Refining a minibinder against a CBS domain-containing protein

A tyrosine on a beta strand is the landmark of this site on a CBS domain-containing protein from Gammaproteobacteria. It offers an aromatic ring, a hydroxyl and a backbone available for pairing, with a polar helix and a charged loop nearby.

The target sequence is: MKVQEVMTAKPEYLQADATIREAAIRMMEHDRGFEPIGDDNKLVGVITDRDLALRGMADGKTPDDAVSSVMSGTLLYCFQDQDINDVLENMKQQAVQRLVVLNNEKDKEFVGIVAISDIADHCKDPALAQRIVDCCRVYH

The 81-residue starting binder is: MTLKEVIEEVAKEYGRLKKYKELPNGTAVAYVESFDGDYFVYAFKYDEKAGTWKLTNYLGAFNEELAERVALNIMKKLELQ

The two are predicted to dock like this:
């Protein structure tokens, strides 16, 4: 199973100067715990509901503060044709729940985001299910 | 082929080898600076049946600080094997 078969393809993204309130509204509208952040035609980050709680509310940010002040700076990527088992291993090793997905090594076009939950939604194999659990155990 | 030669062959169309390390257990980690300025981080294992090093996994990092952290995390996992 390839990353492109399970990923969230080309999600709309917020501008880097968007507010925390706008990010929370987009998560609500999309029924998901993250929003990609772009600047001109380039992905610059991802903001998560965990970021809003830990770096936003706990750090005293307001809903009018920019998403750039709270978003994740750890931006790792994989490729759309990679096997999901290899991608899960990468997520486990790096303790991340998401990777940016690019089309290939030469063009590096942003094509999606893959999360552990995307892989879980396509899981039909007990061995894959165990690998998903192992990945979640190392994430905090 | 040597480990370095294998890494350079894998990376030659995409970038320049920056750093690699062979581990005693027949595994290795490397990172390559791409021609675009981001980084590829690679893991290898010596395949005794094939008589050569094989790429086992890879991922990308948007800067060298992240690439080095990624490489260290991979090495920690490989050392536990």
């Amino acid at each position: 199973m390839k990353v492109q078969e399970v990923m969230t393809a080309k999600p709309e993204y917020l501008q880097a100067d968007a507010t925390i309130r706008e990010a929370a509204i987009r998560m609500m509208e999309h029924d998901r715990g993250f929003e990609p952040i772009g600047d001109d035609n380039k992905l610059v980050g991802v903001i998560t509901d965990r970021d809003l709680a830990l770096r936003g509310m706990a750090d005293g940010k307001t809903p009018d503060d920019a998403v750039s002040s709270v978003m994740s700076g750890t931006l790792l990527y994989c490729f759309q044709d990679q096997d999901i088992n290899d991608v899960l291993e990468n997520m486990k090793q790096q303790a991340v729940q998401r990777l940016v997905v690019l089309n290939n090594e030469k063009d590096k076009e942003f094509v999606g985001i893959v999360a552990i939950s995307d892989i879980a939604d396509h899981c039909k194999d007990p061995a894959l299910a165990q690998r998903i659990v192992d990945c979640c155990r190392v994430y905090h | 082929m040597t480990l370095k030669e294998v890494i350079e062959e894998v990376a030659k169309e995409y970038g320049r080898l920056k750093k690699y390390k062979e581990l005693p257990n027949g595994t290795a980690v490397a990172y390559v600076e791409s021609f675009d300025g981001d980084y590829f981080v690679y893991a290898f294992k010596y395949d005794e049946k094939a008589g050569t090093w094989k790429l086992t996994n890879y991922l990308g990092a948007f800067n060298e600080e992240l690439a080095e952290r990624v490489a260290l995390n991979i090495m920690k996992k490989l050392e536990l094997q």

Every structure described here is modelled, and every gain, loss or tie is a calculated estimate rather than a measurement.

At the start, the binder's fourth strand pairs with that tyrosine, target Y77, through the backbone of G60. Its third strand faces target F79, E105 and K108, and its second helix lies against target L76 and Q94. Each mutant is made from the best design so far, called the parent, and compared with it. Changes always refer to binder residues.

Mutant 1. D36R is predicted to impair binding. In the parent, this loop aspartate forms a salt bridge with target K108. Arginine instead rests against that lysine and hydrogen bonds to the backbone of target D107, while binder Y58 loses its backbone hydrogen bond to target Q82. Replacing an attractive charge pair with neighbouring positive charges probably costs more than the new contacts return.

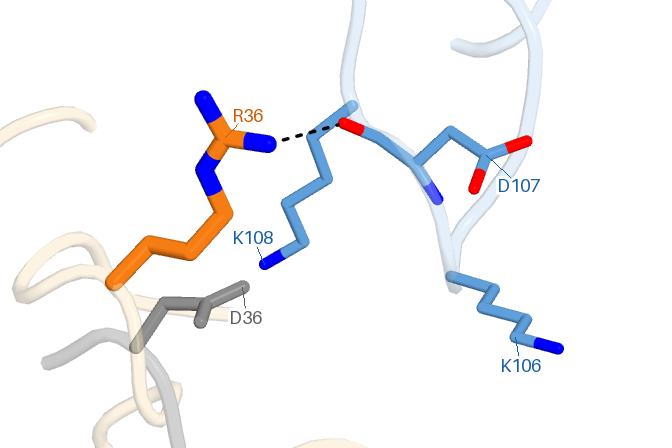
D36R beside target K106, D107 and K108, with the old side chain gray, the new one orange and target residues blue, as in all the close-ups. These views use one predicted model apiece and draw its polar contacts as dashes; the text goes by what most predictions agree on, which may be fewer bonds.

Mutant 2. Y39M ranks about level with the parent. Tyrosine and methionine at this third-strand position both only graze target Y77, so there is little direct contact to gain or lose. A hydrogen bond appears between binder Y42 and target E105 without shifting the outcome.

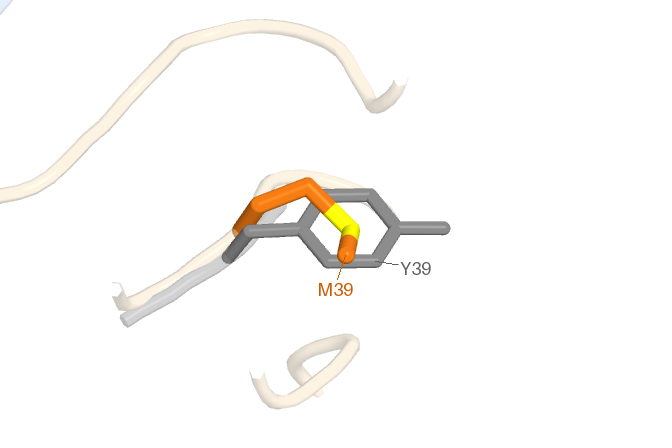
Y39M, with no target residue near enough to be drawn.

Mutant 3. N73Q is expected to hurt. Either amide, projecting from the second helix, lies against target Q94 and hydrogen bonds to it. However, the backbone of binder V70 loses its own hydrogen bond to Q94. The extra methylene may hold the target glutamine where it can no longer satisfy both partners.

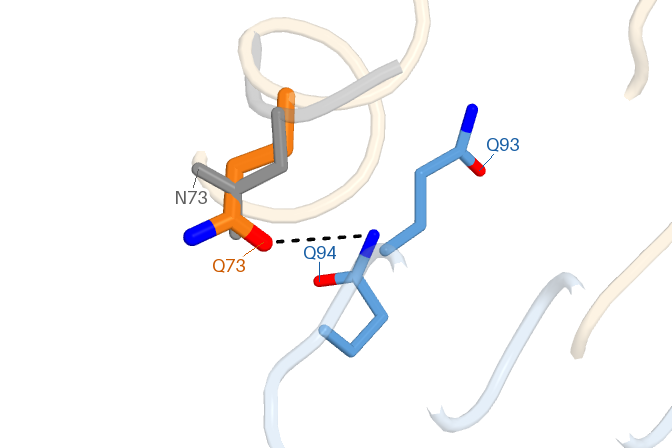
N73Q with target Q93 and Q94.

Mutant 4. L59W scores far below the parent. The leucine, on the fourth strand, sits against target N90, directly beside the backbone pairing at binder G60. With tryptophan, the model cannot settle on a reliable complex, so there are no new contacts to read. A bulky indole may simply not fit so close to the paired strands.

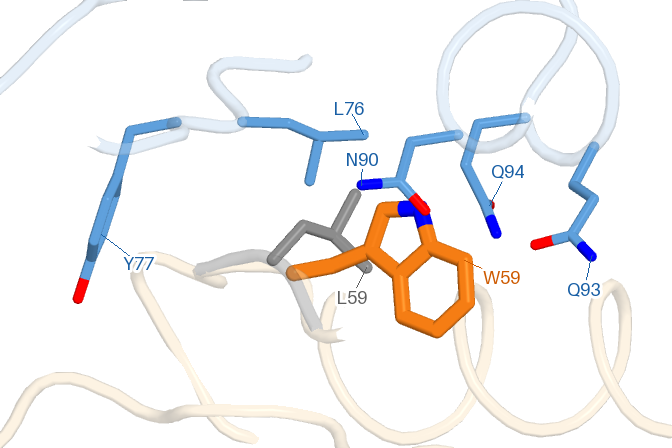
L59W laid onto the parent's pose, among target L76, Y77, N90, Q93 and Q94.

Mutant 5. F62L is predicted to strengthen binding. The phenylalanine, in the loop after the fourth strand, lies against target L75 and Y77. Leucine gives up Y77 but keeps L75 and adds a backbone-to-backbone hydrogen bond with it. The smaller side chain plausibly lets the main chains approach and extend their pairing. Elsewhere, binder Y58 gains a hydrogen bond to target E105, and binder F40 loses touch with target Y77. This mutant becomes the parent.

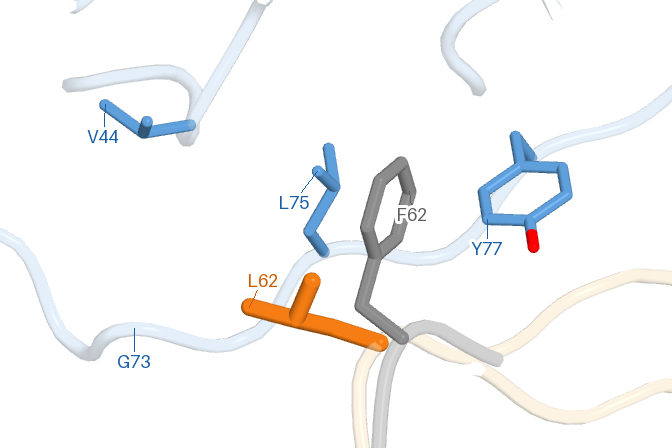
F62L with target V44, G73, L75 and Y77.

Mutant 6. L59K with G60A ranks much lower, and no dependable binding arrangement emerges. Lysine puts a charge where leucine met target N90, and alanine adds a methyl group to the residue whose backbone pairs with target Y77. Either could disturb the fourth strand's fit, and their effects cannot be separated.

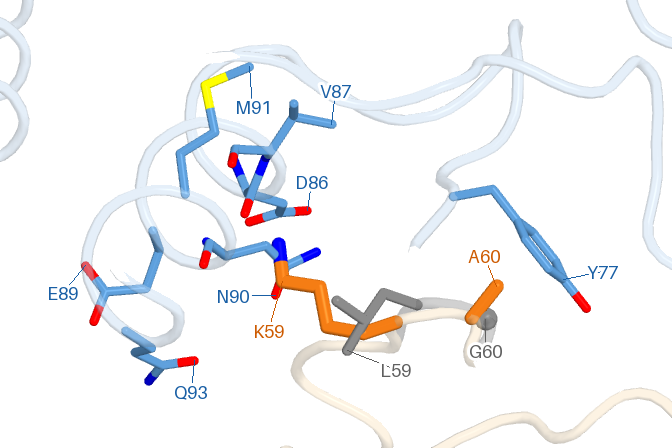
L59K and G60A laid onto the parent's pose, near target Y77, D86, N90 and Q93.

Mutant 7. Together, N57Y and K77L are predicted to weaken binding sharply. Binder N57, on the fourth strand, hydrogen bonds to target N90 and the backbone of target D86. Tyrosine abandons both, reaching along the target helix to touch E89 and hydrogen bond to Q93. On the binder's second helix, leucine contacts target Q93 as lysine did, but removes a positive charge near target E89. Lost polar complementarity is a likely cause, though neither change is tested alone.

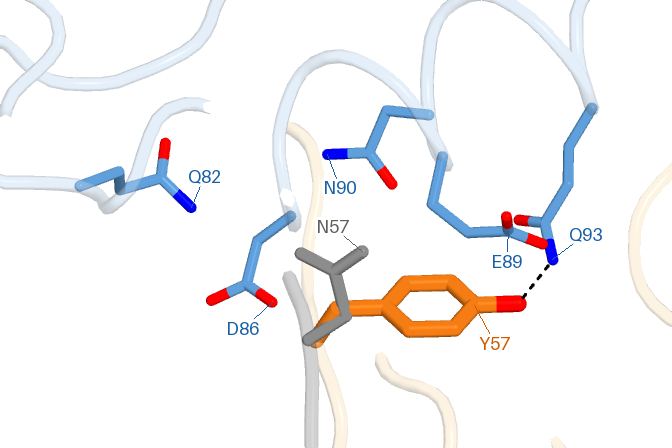
N57Y with target Q82, D86, E89, N90 and Q93.

Mutant 8. S34L makes no clear difference to the ranking. The second-strand serine hydrogen bonds to target K108, whereas leucine only brushes K108 and Y77. Binder F40 also shifts its contact from target K108 to Y77. The serine's bond seems dispensable, perhaps because binder D36 and D38 already engage the same lysine.

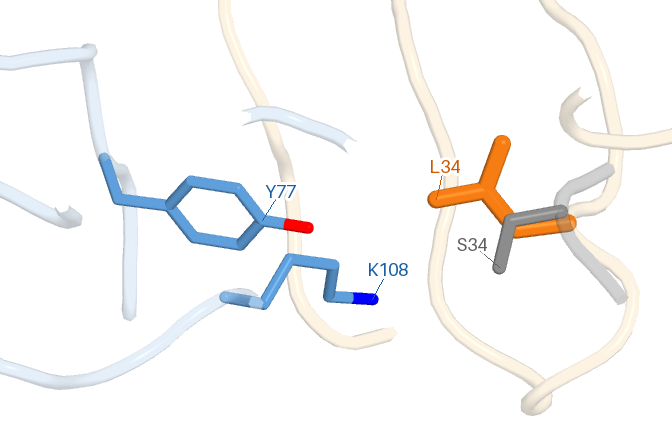
S34L with target Y77 and K108.

Mutant 9. D38M scores below the parent. This third-strand aspartate hydrogen bonds to target Y77 and forms a salt bridge with target K108. Methionine replaces these with nonpolar contacts to target Y77, L102 and K108, and binder Y58 loses its hydrogen bond to target E105. The flexible chain's packing apparently does not repay the lost polar bonds.

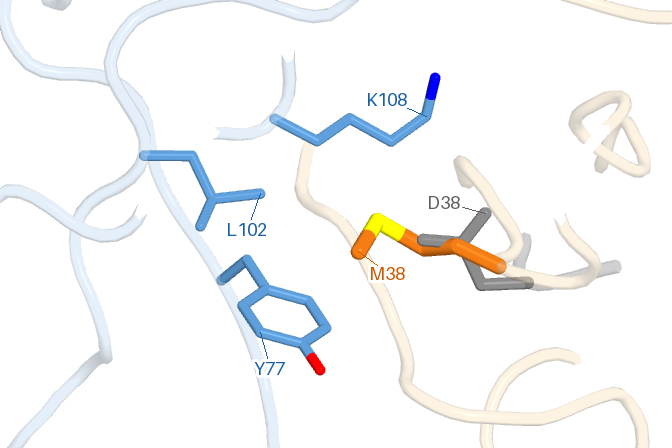
D38M with target Y77, L102 and K108.

Mutant 10. Y39K is expected to hurt badly, leaving the binder without a convincing placement on the target. The tyrosine hardly reaches target Y77, so its contacts do not explain this. Since methionine was tolerated here, the position may need a hydrophobic side chain to support the binder's own fold.

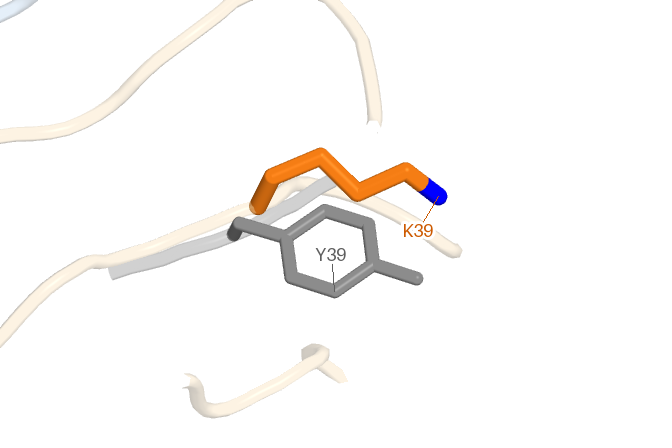
Y39K, shown alone because no target residue lies close enough.

Mutant 11. F40Y plus L59N falls far below the parent in rank, and the modelled complex is too uncertain to interpret. Binder F40, on the third strand, lies against target F79, E105 and K108, while binder L59 meets target N90. Both changes introduce polar groups that would be costly to bury without partners, but either could be responsible.

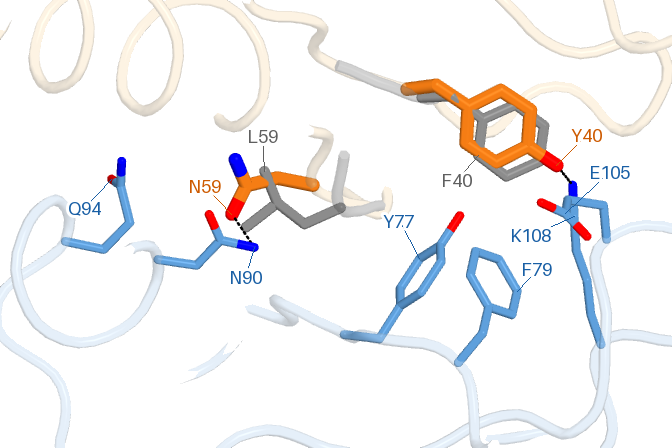
F40Y and L59N with target Y77, F79, N90, Q94, E105 and K108.

Mutant 12. R69Q leaves predicted binding essentially unchanged. The arginine, on the second helix, only skims target T74 and Q94, and glutamine skims Q94 alone. With no salt bridge to the target at stake, the charge appears unimportant.

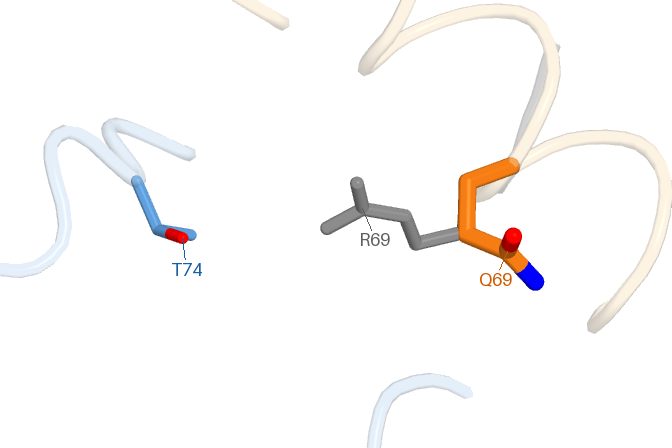
R69Q beside target T74.

Mutant 13. I74V scores roughly the same as the parent. Both side chains sit on the second helix at the fringe of target Q93 and Q94, so trimming one carbon removes little from the interface. Like the other neutral changes, it is not kept.

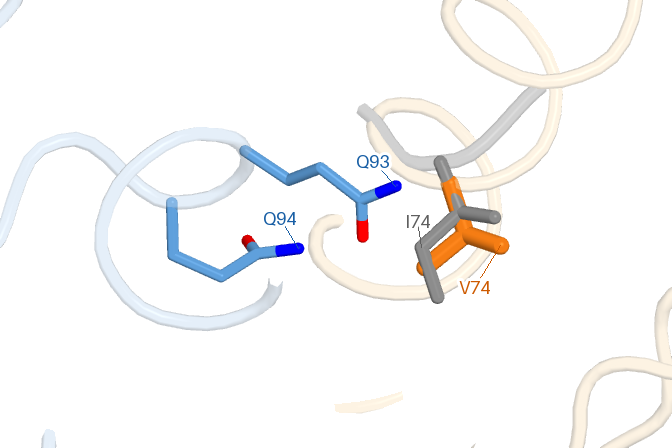
I74V with target Q93 and Q94.

Mutant 14. D38Y combined with Y58R is predicted to improve binding. Binder Y38 gives up the aspartate's hydrogen bond and salt bridge but spreads across target K42, Y77, L102 and K108. On the fourth strand, R58 keeps the old tyrosine's contact with target F79 and its backbone hydrogen bond to Q82, though not the one to N90. It also forms salt bridges with target D81 and E105, where tyrosine offered a hydrogen bond to E105. Nearby, binder E13 pairs with target K106 and binder Y42 hydrogen bonds to target E105, while binder S34 and N57 lose bonds to target K108 and D86, respectively. A broad ring may cover its patch better than methionine did, and arginine suits the acidic pair, but the gain belongs to the combination. Both changes pass into the new parent.

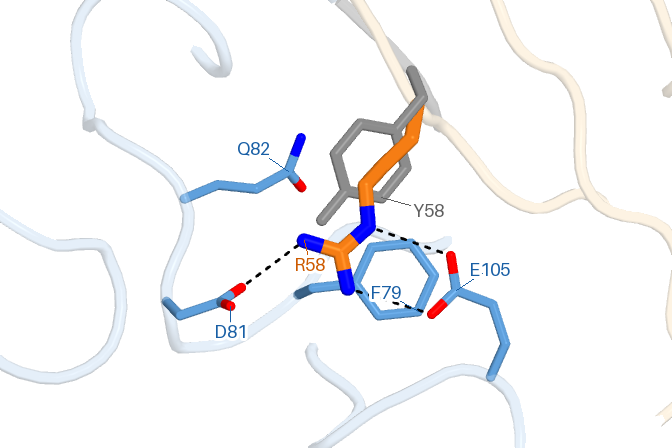
Y58R with target F79, D81, Q82 and E105.

Mutant 15. S34Y with F40W is predicted to impair binding severely. Binder Y34 now leans on target K108, which serine scarcely reaches in this parent. Binder W40 retains target F79 and gains Y77, but loses the phenylalanine's contacts with L102, E105 and K108. The salt bridge from binder E13 to target K106 also disappears. The larger rings may together crowd the target's charged loop away.

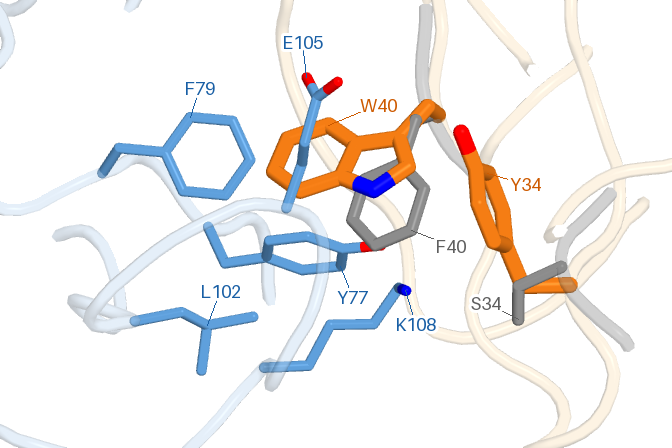
F40W and S34Y with target Y77, F79, L102, E105 and K108.

Mutant 16. Y42A ranks far lower. This third-strand tyrosine both lies against target E105 and hydrogen bonds to it, while alanine makes no lasting contact. The damage spreads: binder F40 loses target F79 and K108, and binder E13 loses its salt bridge to target K106. The tyrosine therefore seems to brace this whole side of the interface.

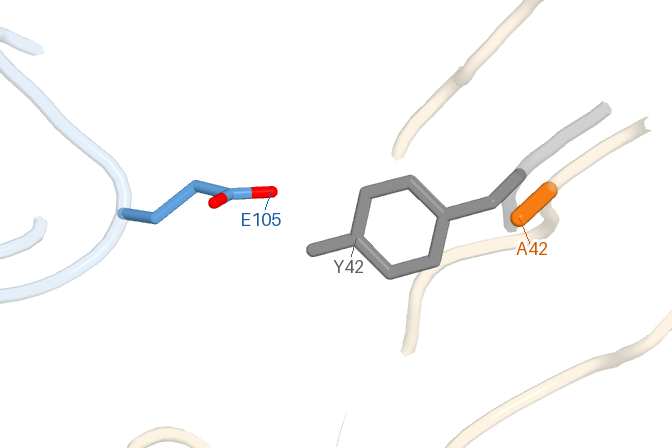
Y42A beside target E105.

Mutant 17. Pairing S34Y with L59V is expected to hurt greatly, and the model finds no trustworthy way to dock the binder. In this parent, binder L59 fits against target N90, Q94 and L99, a space the shorter valine may underfill. Yet tyrosine in place of binder S34, at the edge of target K108, also featured in mutant 15, so valine cannot take sole blame.

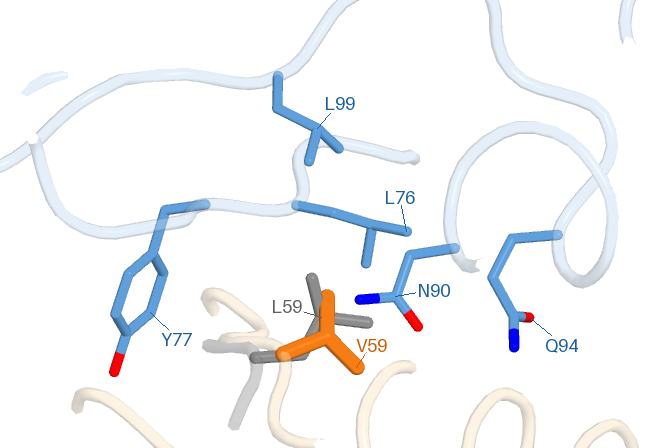
L59V with target L76, Y77, N90, Q94 and L99.

Mutant 18. R58H is predicted to weaken binding. Histidine still touches target F79 and hydrogen bonds to Q82 and E105, but the salt bridges to D81 and E105 are gone. Neighbouring binder L59 also slips off target Q94 and L99. Histidine is shorter and mostly uncharged, so this result suggests that arginine's reach and charge matter here.

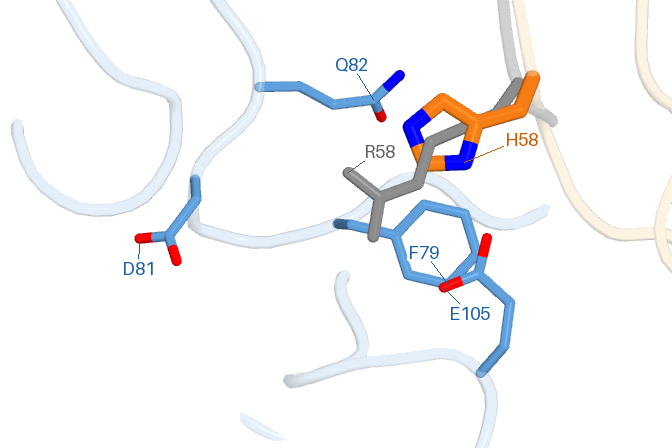
R58H with target F79, D81, Q82 and E105.

Mutant 19. F40L with N73R scores far below the parent. Binder L40 contacts target Y77, F79 and E105 but misses L102 and K108. Binder R73 stays against target Q94 and makes hydrogen bonds involving backbone atoms at Q93 and Q94, yet binder V70 loses its bond to Q94, as it did with N73Q. Poorer packing and an overlong side chain on the helix may both contribute.

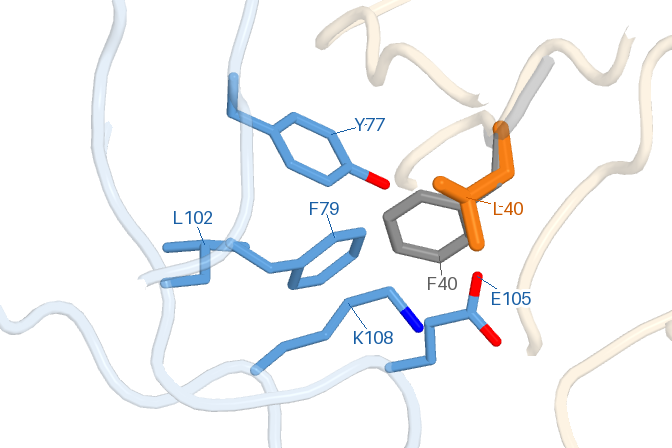
F40L with target Y77, F79, L102, E105 and K108.

The best design overall is mutant 14, which carries D38Y, Y58R and F62L. It ranks far above the starting binder, and its interface is predicted with confidence.

Its sequence is: MTLKEVIEEVAKEYGRLKKYKELPNGTAVAYVESFDGYYFVYAFKYDEKAGTWKLTNRLGALNEELAERVALNIMKKLELQ

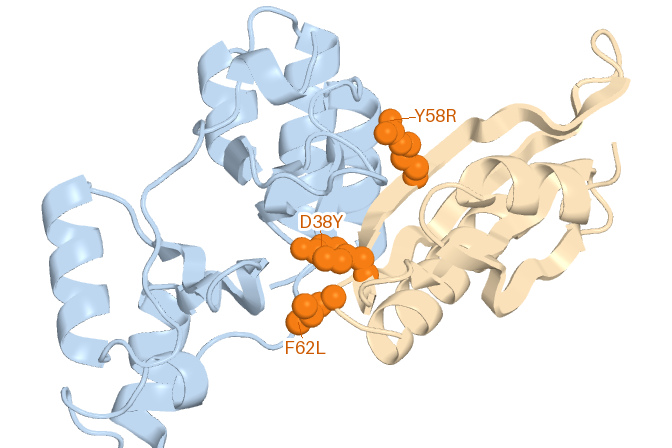
The final complex, with the target pale blue, the binder pale orange and the side chains that differ from the start as orange spheres.

For this target, the predictions favor backbone pairing with target Y77 and L75, supplied by binder G60 and a leucine at binder position 62. Beside that pairing, they favor keeping binder L59, since every mutant replacing it loses a reliable fit, although only tryptophan was tried alone. Against the target helix, they favor short amides at binder positions 57 and 73, facing N90 and Q94, with the evidence clearer for 73.

Around target Y77, F79, L102 and the charged loop, the preferred binder surface is aromatic: F40, Y42 and, in company with R58, Y38. Complementary charges border it, with binder R58 between target D81 and E105 and binder D36 beside target K108. Binder positions 34, 69 and 74 tolerate the single changes tried. The predictions argue against reversing the charge at binder position 36, putting lysine at 39, truncating 42, lengthening 73 or adding bulk at 59.